# Redesigning a nanobody against a DUF2185 protein

The target was a DUF2185 domain-containing protein from Bacteroidota.

Target sequence: MSKQFKENLDTAVFTSNYIMKENYPVVYVVHHEDGTWDFWGEQIIDESEIIVVSLRQILDIDPTILELNDLPVAFTAMRKSREDPWMVASKN

Starting nanobody, numbered sequentially along its chain: QVQLQESGGGLVQPGGSLRLSCAASGDFSSVFAVGWYRQAPGHQRELVAVKVVGGSPVYTESVKGRFTISRDNARKMVYLQMNSLKPEDTAVYYCNAKKLYPGARYGLYDDYWGQGTQVTVSS

Here is the predicted structure of the unmutated complex.
Amino acid sequence: MSKQFKENLDTAVFTSNYIMKENYPVVYVVHHEDGTWDFWGEQIIDESEIIVVSLRQILDIDPTILELNDLPVAFTAMRKSREDPWMVASKN
Amino acid sequence: QVQLQESGGGLVQPGGSLRLSCAASGDFSSVFAVGWYRQAPGHQRELVAVKVVGGSPVYTESVKGRFTISRDNARKMVYLQMNSLKPEDTAVYYCNAKKLYPGARYGLYDDYWGQGTQVTVSS
């Protein structure tokens, strides 16, 4: 079974410096109604830590994100750690 | 609460330019990201440009070098300067603002959208 996102790997996504620069795990993912993706750690976030990167960059640092390739729009996924399974829920 | 109103769309020939404006009302100073999205008939809405506070603007590949996003906090305005327009740029353009929820874990934020402005590029 081949897993891949529908989105082009150059697609802009939101994340934080904690994820990209400090190697904290992605534990909260949002697939918004408009098709955009966010990837967050557990940290309390201030505005200066928010960055935009490519989907490719997220997958390079955490290949387990591919497990969410079919997460529908308006859904979220959450896990306790990089080693724990994803728990999927609708945003509402 | 932030409310957004776009203007500046219209009909333009290929190679032409347009400047879209987005007037914000409400609590604009707490907006951490502004952006422009577009949607053509029968297509999904797509990101065109986004700028987070403190960061450089990011553009979708097809508009790099042609489009420029900017933000004027004093006037509560977001702009999209569109140069070298092509027929494939034809779409409704939407202004977007993102406001971080105070003390948020997991990057929780609210999205705010304008109603859109039509840009049509044809000869």

All structures and binding effects described here were computed, not measured.

## Tyr106Arg

Tyr106, in the nanobody's CDR3 loop, lay against target Val27, Tyr28, Gly41, Glu42 and Met78. With arginine in its place, computed binding went down. The backbone hydrogen bond to target Trp40 survived, but packing shrank to Tyr28 and Met78, suggesting that a flexible, charged chain suited this largely nonpolar patch less well than the ring.

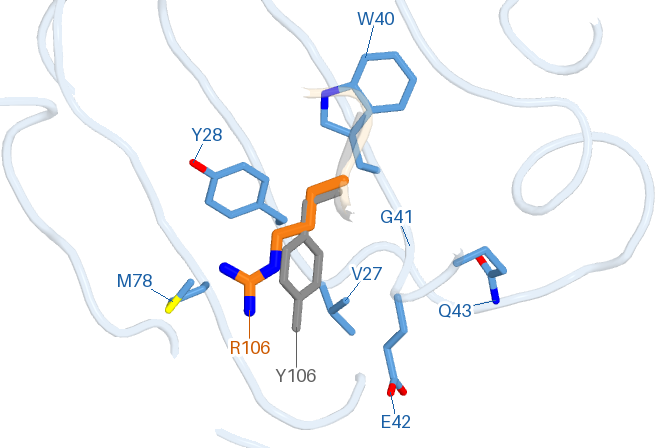
Tyr106Arg, with the old side chain in gray, the new in orange, and target residues including Tyr28, Trp40 and Met78 in blue. In every panel, a dashed line is a polar contact in that particular model; the text follows the consensus of the predictions, so the two can differ.

## Lys98Arg/Tyr106Gly/Tyr109Arg

Alongside Tyr106, this mutant replaced two more CDR3 residues: Lys98, which rested on target Phe14, and Tyr109, which hydrogen-bonded to target His32 and Asp38 and packed against Trp40. Computed binding fell sharply. No reliable binding pose emerged, and the loss could not be assigned to one substitution.

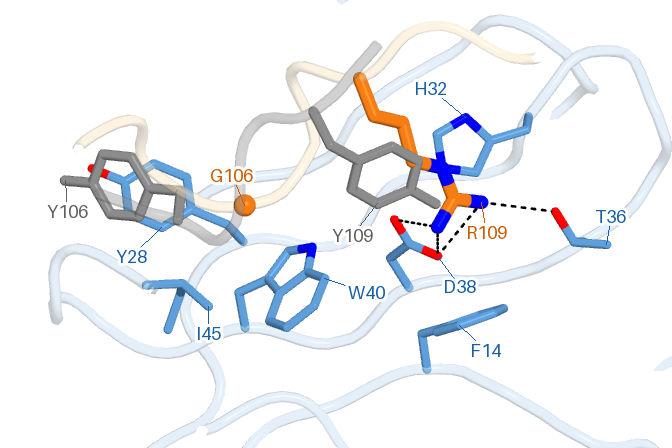
Tyr106Gly and Tyr109Arg with target Tyr28, His32, Asp38 and Trp40.

## Gly107Tyr/Leu108Gln/Asp111Pro

These CDR3 residues only brushed the target: Gly107 at Trp40 and Ile45, Leu108 at Tyr28, and Asp111 at His32. Replacing them lowered computed binding. Tyr107 grazed target Val30, while the other two made no lasting contact. Framework Tyr37 gained a hydrogen bond to target Thr36, but CDR3 lost contacts with target Gly41, Glu42 and Asp46, so the loop had probably shifted.

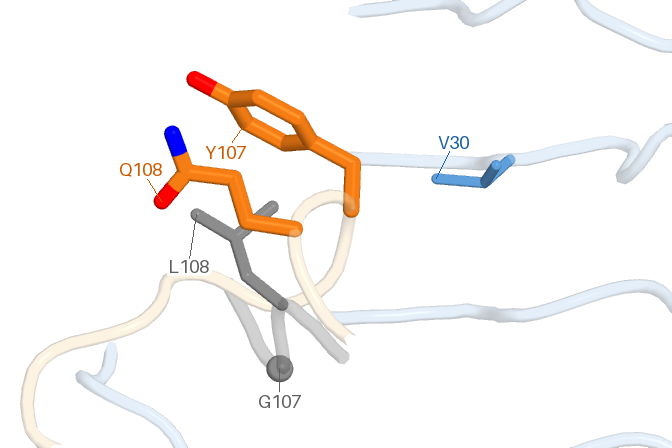
Gly107Tyr and Leu108Gln near target Val30, with the old binder laid onto the new pose.

## Phe32Thr/Val52Met/Tyr106Val

In CDR1, Phe32 sat against target Phe14, Glu47 and Ile50, while Val52 in CDR2 skimmed the target's Phe14, Ile50 and Val52. When both changed together with Tyr106, computed binding went far down. The complex could not be modelled confidently, perhaps because two well-packed aromatic rings disappeared at once.

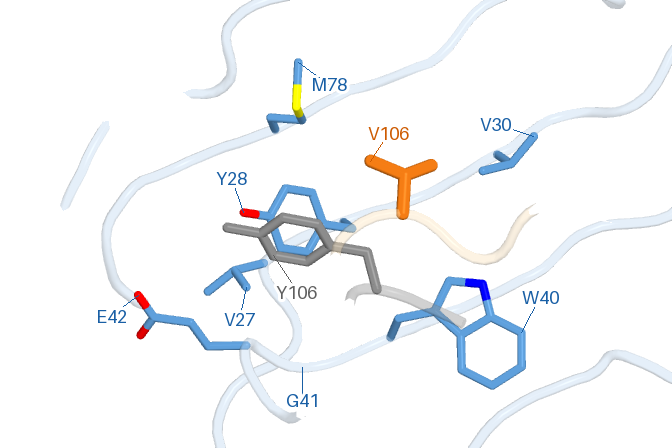
Tyr106Val with target Tyr28, Trp40 and Met78.

## Leu100Ile/Tyr106His/Asp111Trp

Leu100 in CDR3 touched target Asp46 and Ile50, and it was replaced along with Tyr106 and the peripheral Asp111. Computed binding declined. Ile100 met target Ile45 instead, and Trp111 reached target His32 and Glu33, but His106 kept only Tyr28. The new packing apparently did not make up for what was lost.

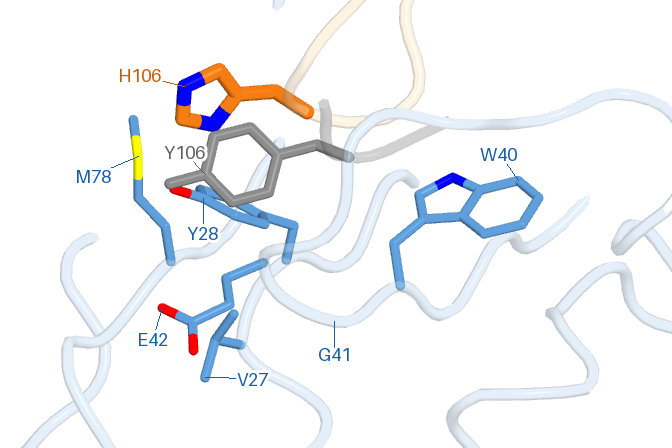
Tyr106His beside target Tyr28, Trp40, Glu42 and Met78.

## Lys98Val

Here only Lys98, lying against target Phe14, was changed. Computed binding dropped steeply, leaving no dependable pose. Lysine's long hydrocarbon stem can lie along an aromatic ring, and short, branched valine may have lacked the reach. Losing a positive charge against an acidic target could also have mattered.

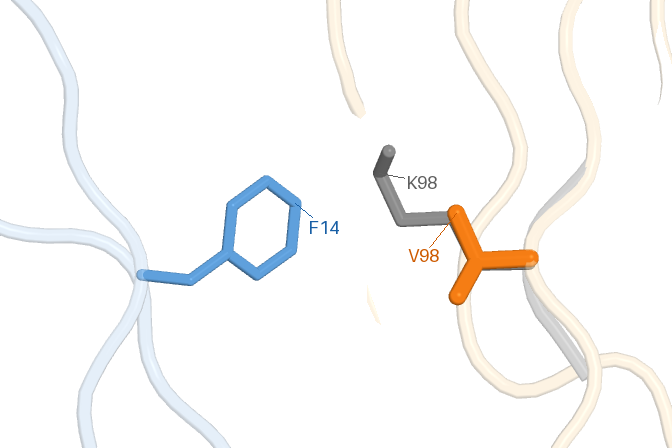
Lys98Val and target Phe14, with the mutant laid onto the earlier design's pose.

## Val31Ala/Tyr101Ile/Leu108Arg

Neither Val31 in CDR1 nor Tyr101 in CDR3 had a consistent target contact, and Leu108 only grazed target Tyr28. Computed binding went up, making this mutant the current lead. Ala31 lightly touched target Glu47, Ile101 stayed clear, and Arg108 brushed target Tyr28 and Met78. Such faint contacts did not explain the gain, though added positive charge may have helped.

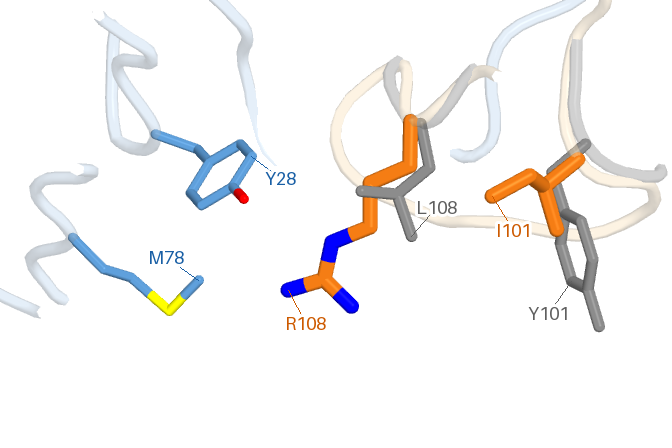
Leu108Arg and Tyr101Ile with target Tyr28 and Met78.

## Asp111Ser

In the current lead, Asp111 had no stable contact with the target. Serine there raised computed binding and was carried forward. It made no stable contact either, so the benefit was probably indirect, perhaps less repulsion from the acidic target. Proline and tryptophan had removed the same charge earlier, but accompanying substitutions could have masked any benefit.

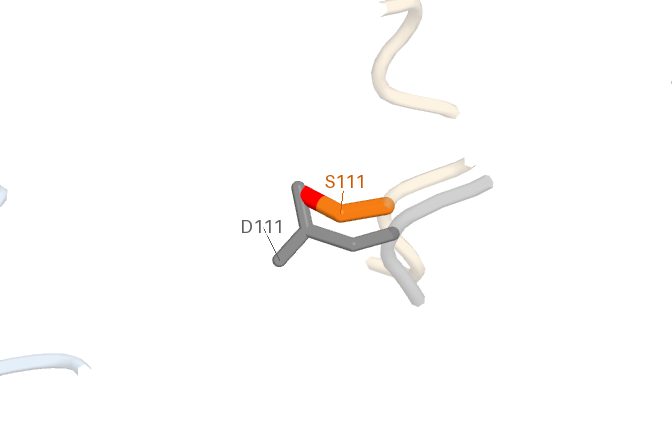
Asp111Ser, with no target residue close enough to draw.

## Leu100Tyr/Gly107Phe/Arg108Phe

Aromatic rings replaced Leu100, now against target Asp46, Glu47 and Ile50; Gly107, just touching target Trp40 and Ile45; and Arg108, grazing target Tyr28. The result was a large fall in computed binding.

Tyr100 hydrogen-bonded to the target's Ile45 backbone and Phe107 pressed against Trp40 and Ile45, while Phe108 found no partner. Meanwhile, binder Tyr106 lost its backbone hydrogen bonds to target Trp40 and Gln43. The added bulk likely displaced the loop.

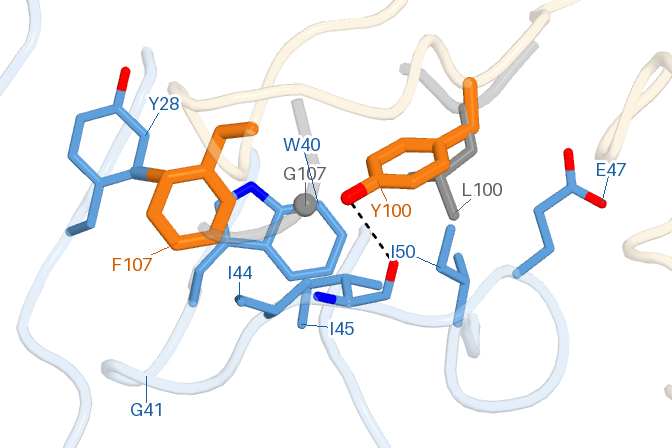
Leu100Tyr and Gly107Phe among target Trp40, Ile45, Glu47 and Ile50.

## Val58Thr/Leu100Lys/Tyr106Gly

Val58 in CDR2 contacted target Val52, and Leu100 lay by target Asp46, Glu47 and Ile50. Tyr106 covered the target's Tyr28 patch, with backbone hydrogen bonds to Trp40 and Gln43. Computed binding rose with the three substitutions, and all entered the current lead.

Thr58 kept the same partner. Lys100 hydrogen-bonded to the target's Ile45 backbone and lay against Ile45 and Glu47, a plausible home for a long, positive side chain. Gly106 retained only the backbone bond to Gln43, while binder Arg108 settled onto Tyr28, possibly standing in for the missing ring.

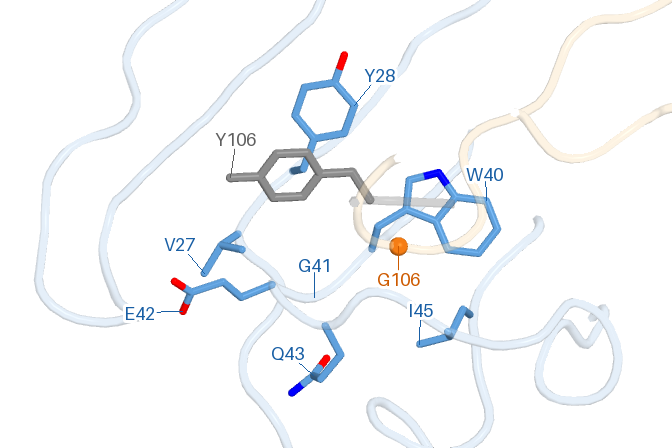
Tyr106Gly with target Tyr28, Trp40 and Gln43.

## Gly107Val

Gly107 made only glancing contact with target Trp40, Ile45 and Ile50. Changing it to valine sent computed binding far down. Valine packed against all three, but the binder lost the Gly106 bond to target Gln43, along with the packing of Lys100 on Ile45 and Arg105 on Glu42. Glycine's small size or backbone freedom probably let its neighbors seat properly.

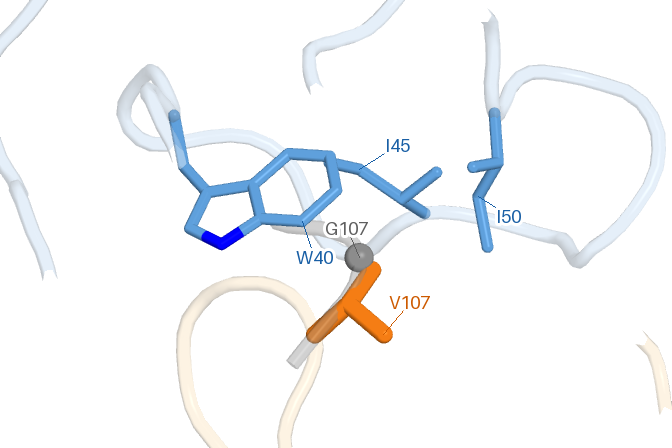
Gly107Val beside target Trp40, Ile45 and Ile50.

## Phe32Glu/Gly103Pro/Gly106Arg

This mutant altered Phe32, set against target Phe14, Glu47 and Ile50, and two CDR3 glycines: Gly103, skimming target Ile44, and Gly106, bonded to target Gln43. Computed binding plunged, and the pose became uncertain. Glutamate near target Glu47 could have been repelled, and replacing the glycines may have restricted the loop.

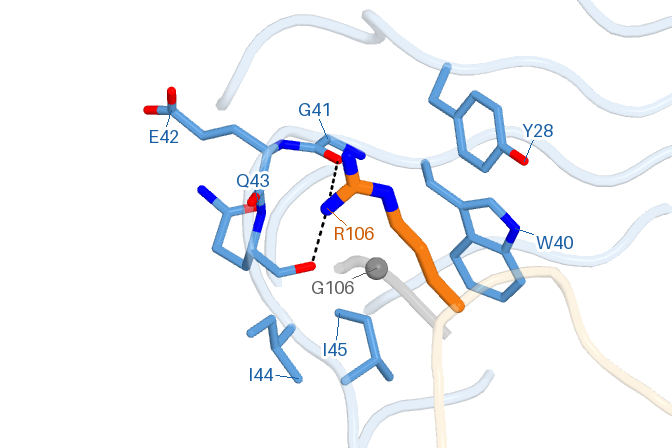
Gly106Arg with target Tyr28, Trp40 and Gln43.

## Val50Asn/Val52Ala/Tyr109Trp

The binder's Val50 in CDR2 rested on target Phe14 and Val52, with binder Val52 loosely alongside. Both were replaced, as was Tyr109 at the target's His32, Asp38 and Trp40. Computed binding went down heavily, with no trustworthy pose. Thinner hydrophobic cover and the loss of tyrosine's hydroxyl were both plausible causes.

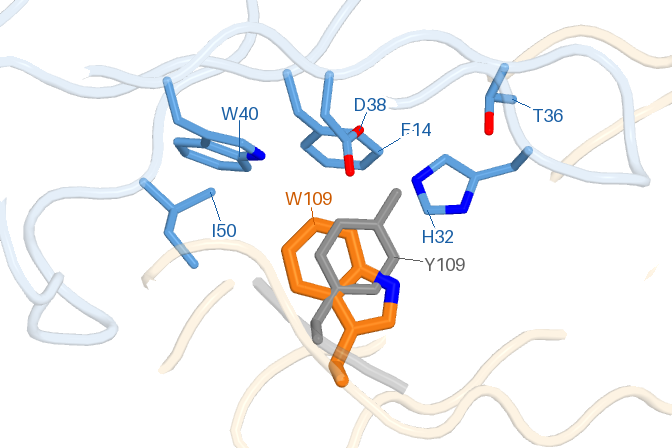
Tyr109Trp with target His32, Asp38 and Trp40.

## Val52Met/Ala104Met/Arg108Trp

Binder Val52 lightly touched the target's Phe14 patch, Ala104 in CDR3 grazed target Ile44, and Arg108 lay on target Tyr28. Bulky hydrophobic replacements brought computed binding sharply down.

Met52 packed against target Phe14 and Ile50, and Met104 made a backbone bond to target Ile45. However, Trp108 left Tyr28, and binder Phe32, Lys100 and Gly106 lost target Phe14, Glu47 and Gln43, respectively. The new contacts seemed to come at the expense of established ones.

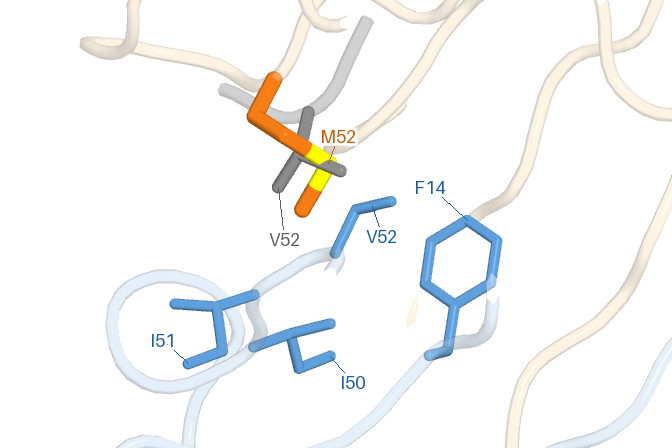
Binder Val52Met beside target Phe14, Ile50 and Val52.

## Gly106Tyr

Gly106, held to target Gln43 through its backbone, was returned to the original tyrosine. Computed binding decreased. The backbone bond remained and the ring covered target Tyr28, Trp40, Gly41, Glu42 and Met78, but binder Arg105 no longer packed against Glu42. In this lead, glycine was favored despite touching less, perhaps because it left room for its neighbor.

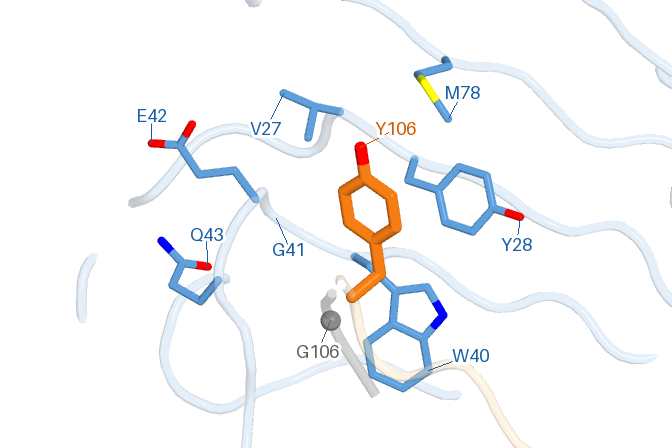
Gly106Tyr among target Tyr28, Trp40, Glu42, Gln43 and Met78.

## Val52Tyr/Gly106Asn/Tyr109Lys

The substitutions fell on binder Val52 near target Phe14, Gly106 at target Gln43, and Tyr109 at target His32, Asp38 and Trp40. A steep drop in computed binding followed, and no convincing pose was found. Lysine probably could not mimic tyrosine's ring and hydroxyl, although the other changes may have contributed.

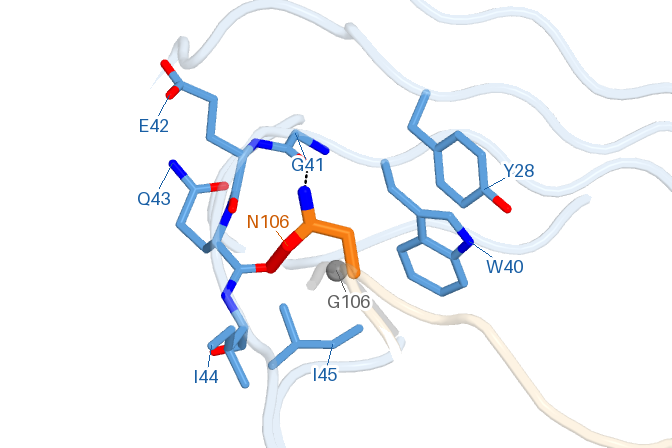
Gly106Asn with target Tyr28, Glu42 and Gln43.

## Gly103Met/Gly107Tyr/Tyr109Ile

Gly103 brushed target Ile44, Gly107 brushed target Trp40, Ile45 and Ile50, and Tyr109 hydrogen-bonded to target His32 and Asp38. With all three replaced, computed binding went far down. The nanobody could not be placed reliably, possibly because the loop was crowded and had also lost tyrosine's hydrogen bonds.

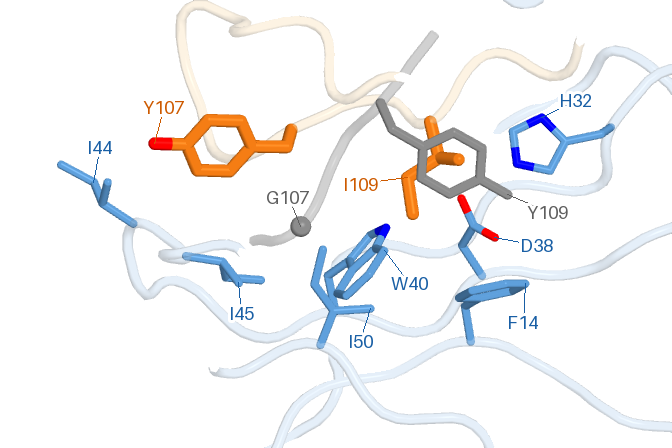
Tyr109Ile and Gly107Tyr with target His32, Asp38, Trp40 and Ile45.

## Arg105Thr

Arg105 in CDR3 lay against target Glu42 and formed a salt bridge with it. Threonine lowered computed binding. It still touched Glu42, but a neutral side chain cannot form an ion pair, making the missing salt bridge the likely cause.

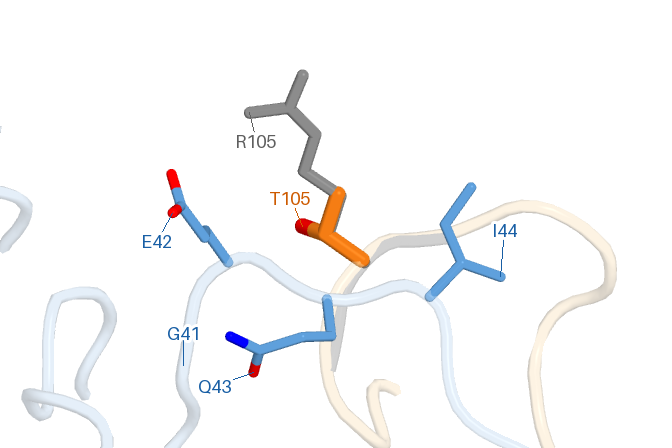
Arg105Thr beside target Glu42 and Gln43.

## Arg108Thr

Arg108, resting on target Tyr28, was changed to threonine. Computed binding went down. Thr108 only grazed target Tyr28 and Trp40, and binder Arg105 shifted its packing from target Glu42 to Tyr28 and Met78, while Gly106 gained a backbone bond to target Ile45. Arginine's reach and charge probably suited this site, since none of the other residues tried there packed firmly on Tyr28.

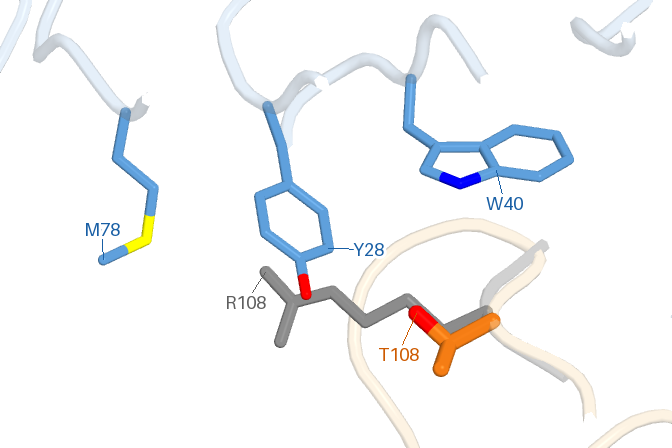
Arg108Thr with target Tyr28, Trp40 and Met78.

## The final design

The best design carried Val31Ala/Val58Thr/Leu100Lys/Tyr101Ile/Tyr106Gly/Leu108Arg/Asp111Ser. Its computed binding was far above that of the starting nanobody, and its interface was predicted with confidence.

Final sequence: QVQLQESGGGLVQPGGSLRLSCAASGDFSSAFAVGWYRQAPGHQRELVAVKVVGGSPTYTESVKGRFTISRDNARKMVYLQMNSLKPEDTAVYYCNAKKKIPGARGGRYDSYWGQGTQVTVSS

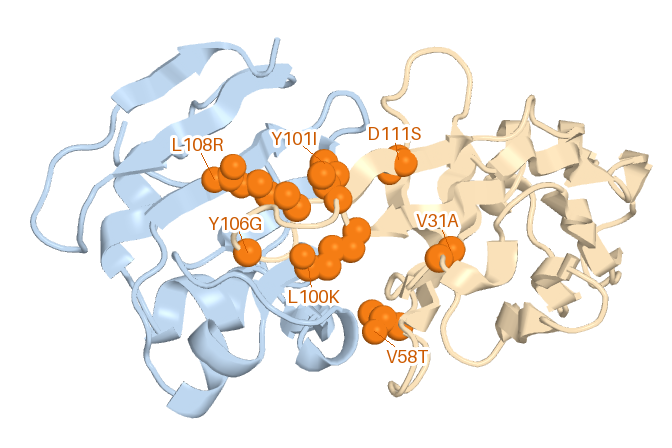
The whole final complex, with the target in pale blue, the binder in pale orange, and side chains that differ from the start as orange spheres.

## What this target wants from a binder

The predictions favored nonpolar cover over target Phe14, Ile50 and Val52, supplied mainly by binder Phe32, Val50 and the long stem of Lys98. They also favored keeping binder Tyr109, whose ring and hydroxyl suited target His32, Asp38 and Trp40. Every mutant lacking it fared far worse, though it was never changed alone. Framework Tyr37 and Trp113 added contacts with target Thr36 and Asp34 but went untested.

In CDR3, the predictions favored long, positive side chains: Lys100 by target Ile45 and Glu47, Arg105 paired with target Glu42, and Arg108 on target Tyr28. Single substitutions supported both arginines, whereas Lys100 arrived in a group. Neutral serine was preferred to aspartate at binder position 111.

With those residues in place, the models preferred glycine at binder positions 106 and 107, with the loop's backbone bonded to target Gln43. They argued against shortening Lys98, removing either arginine or adding bulk at 107. Larger side chains often gained contacts of their own while their neighbors lost theirs, and computed binding went down.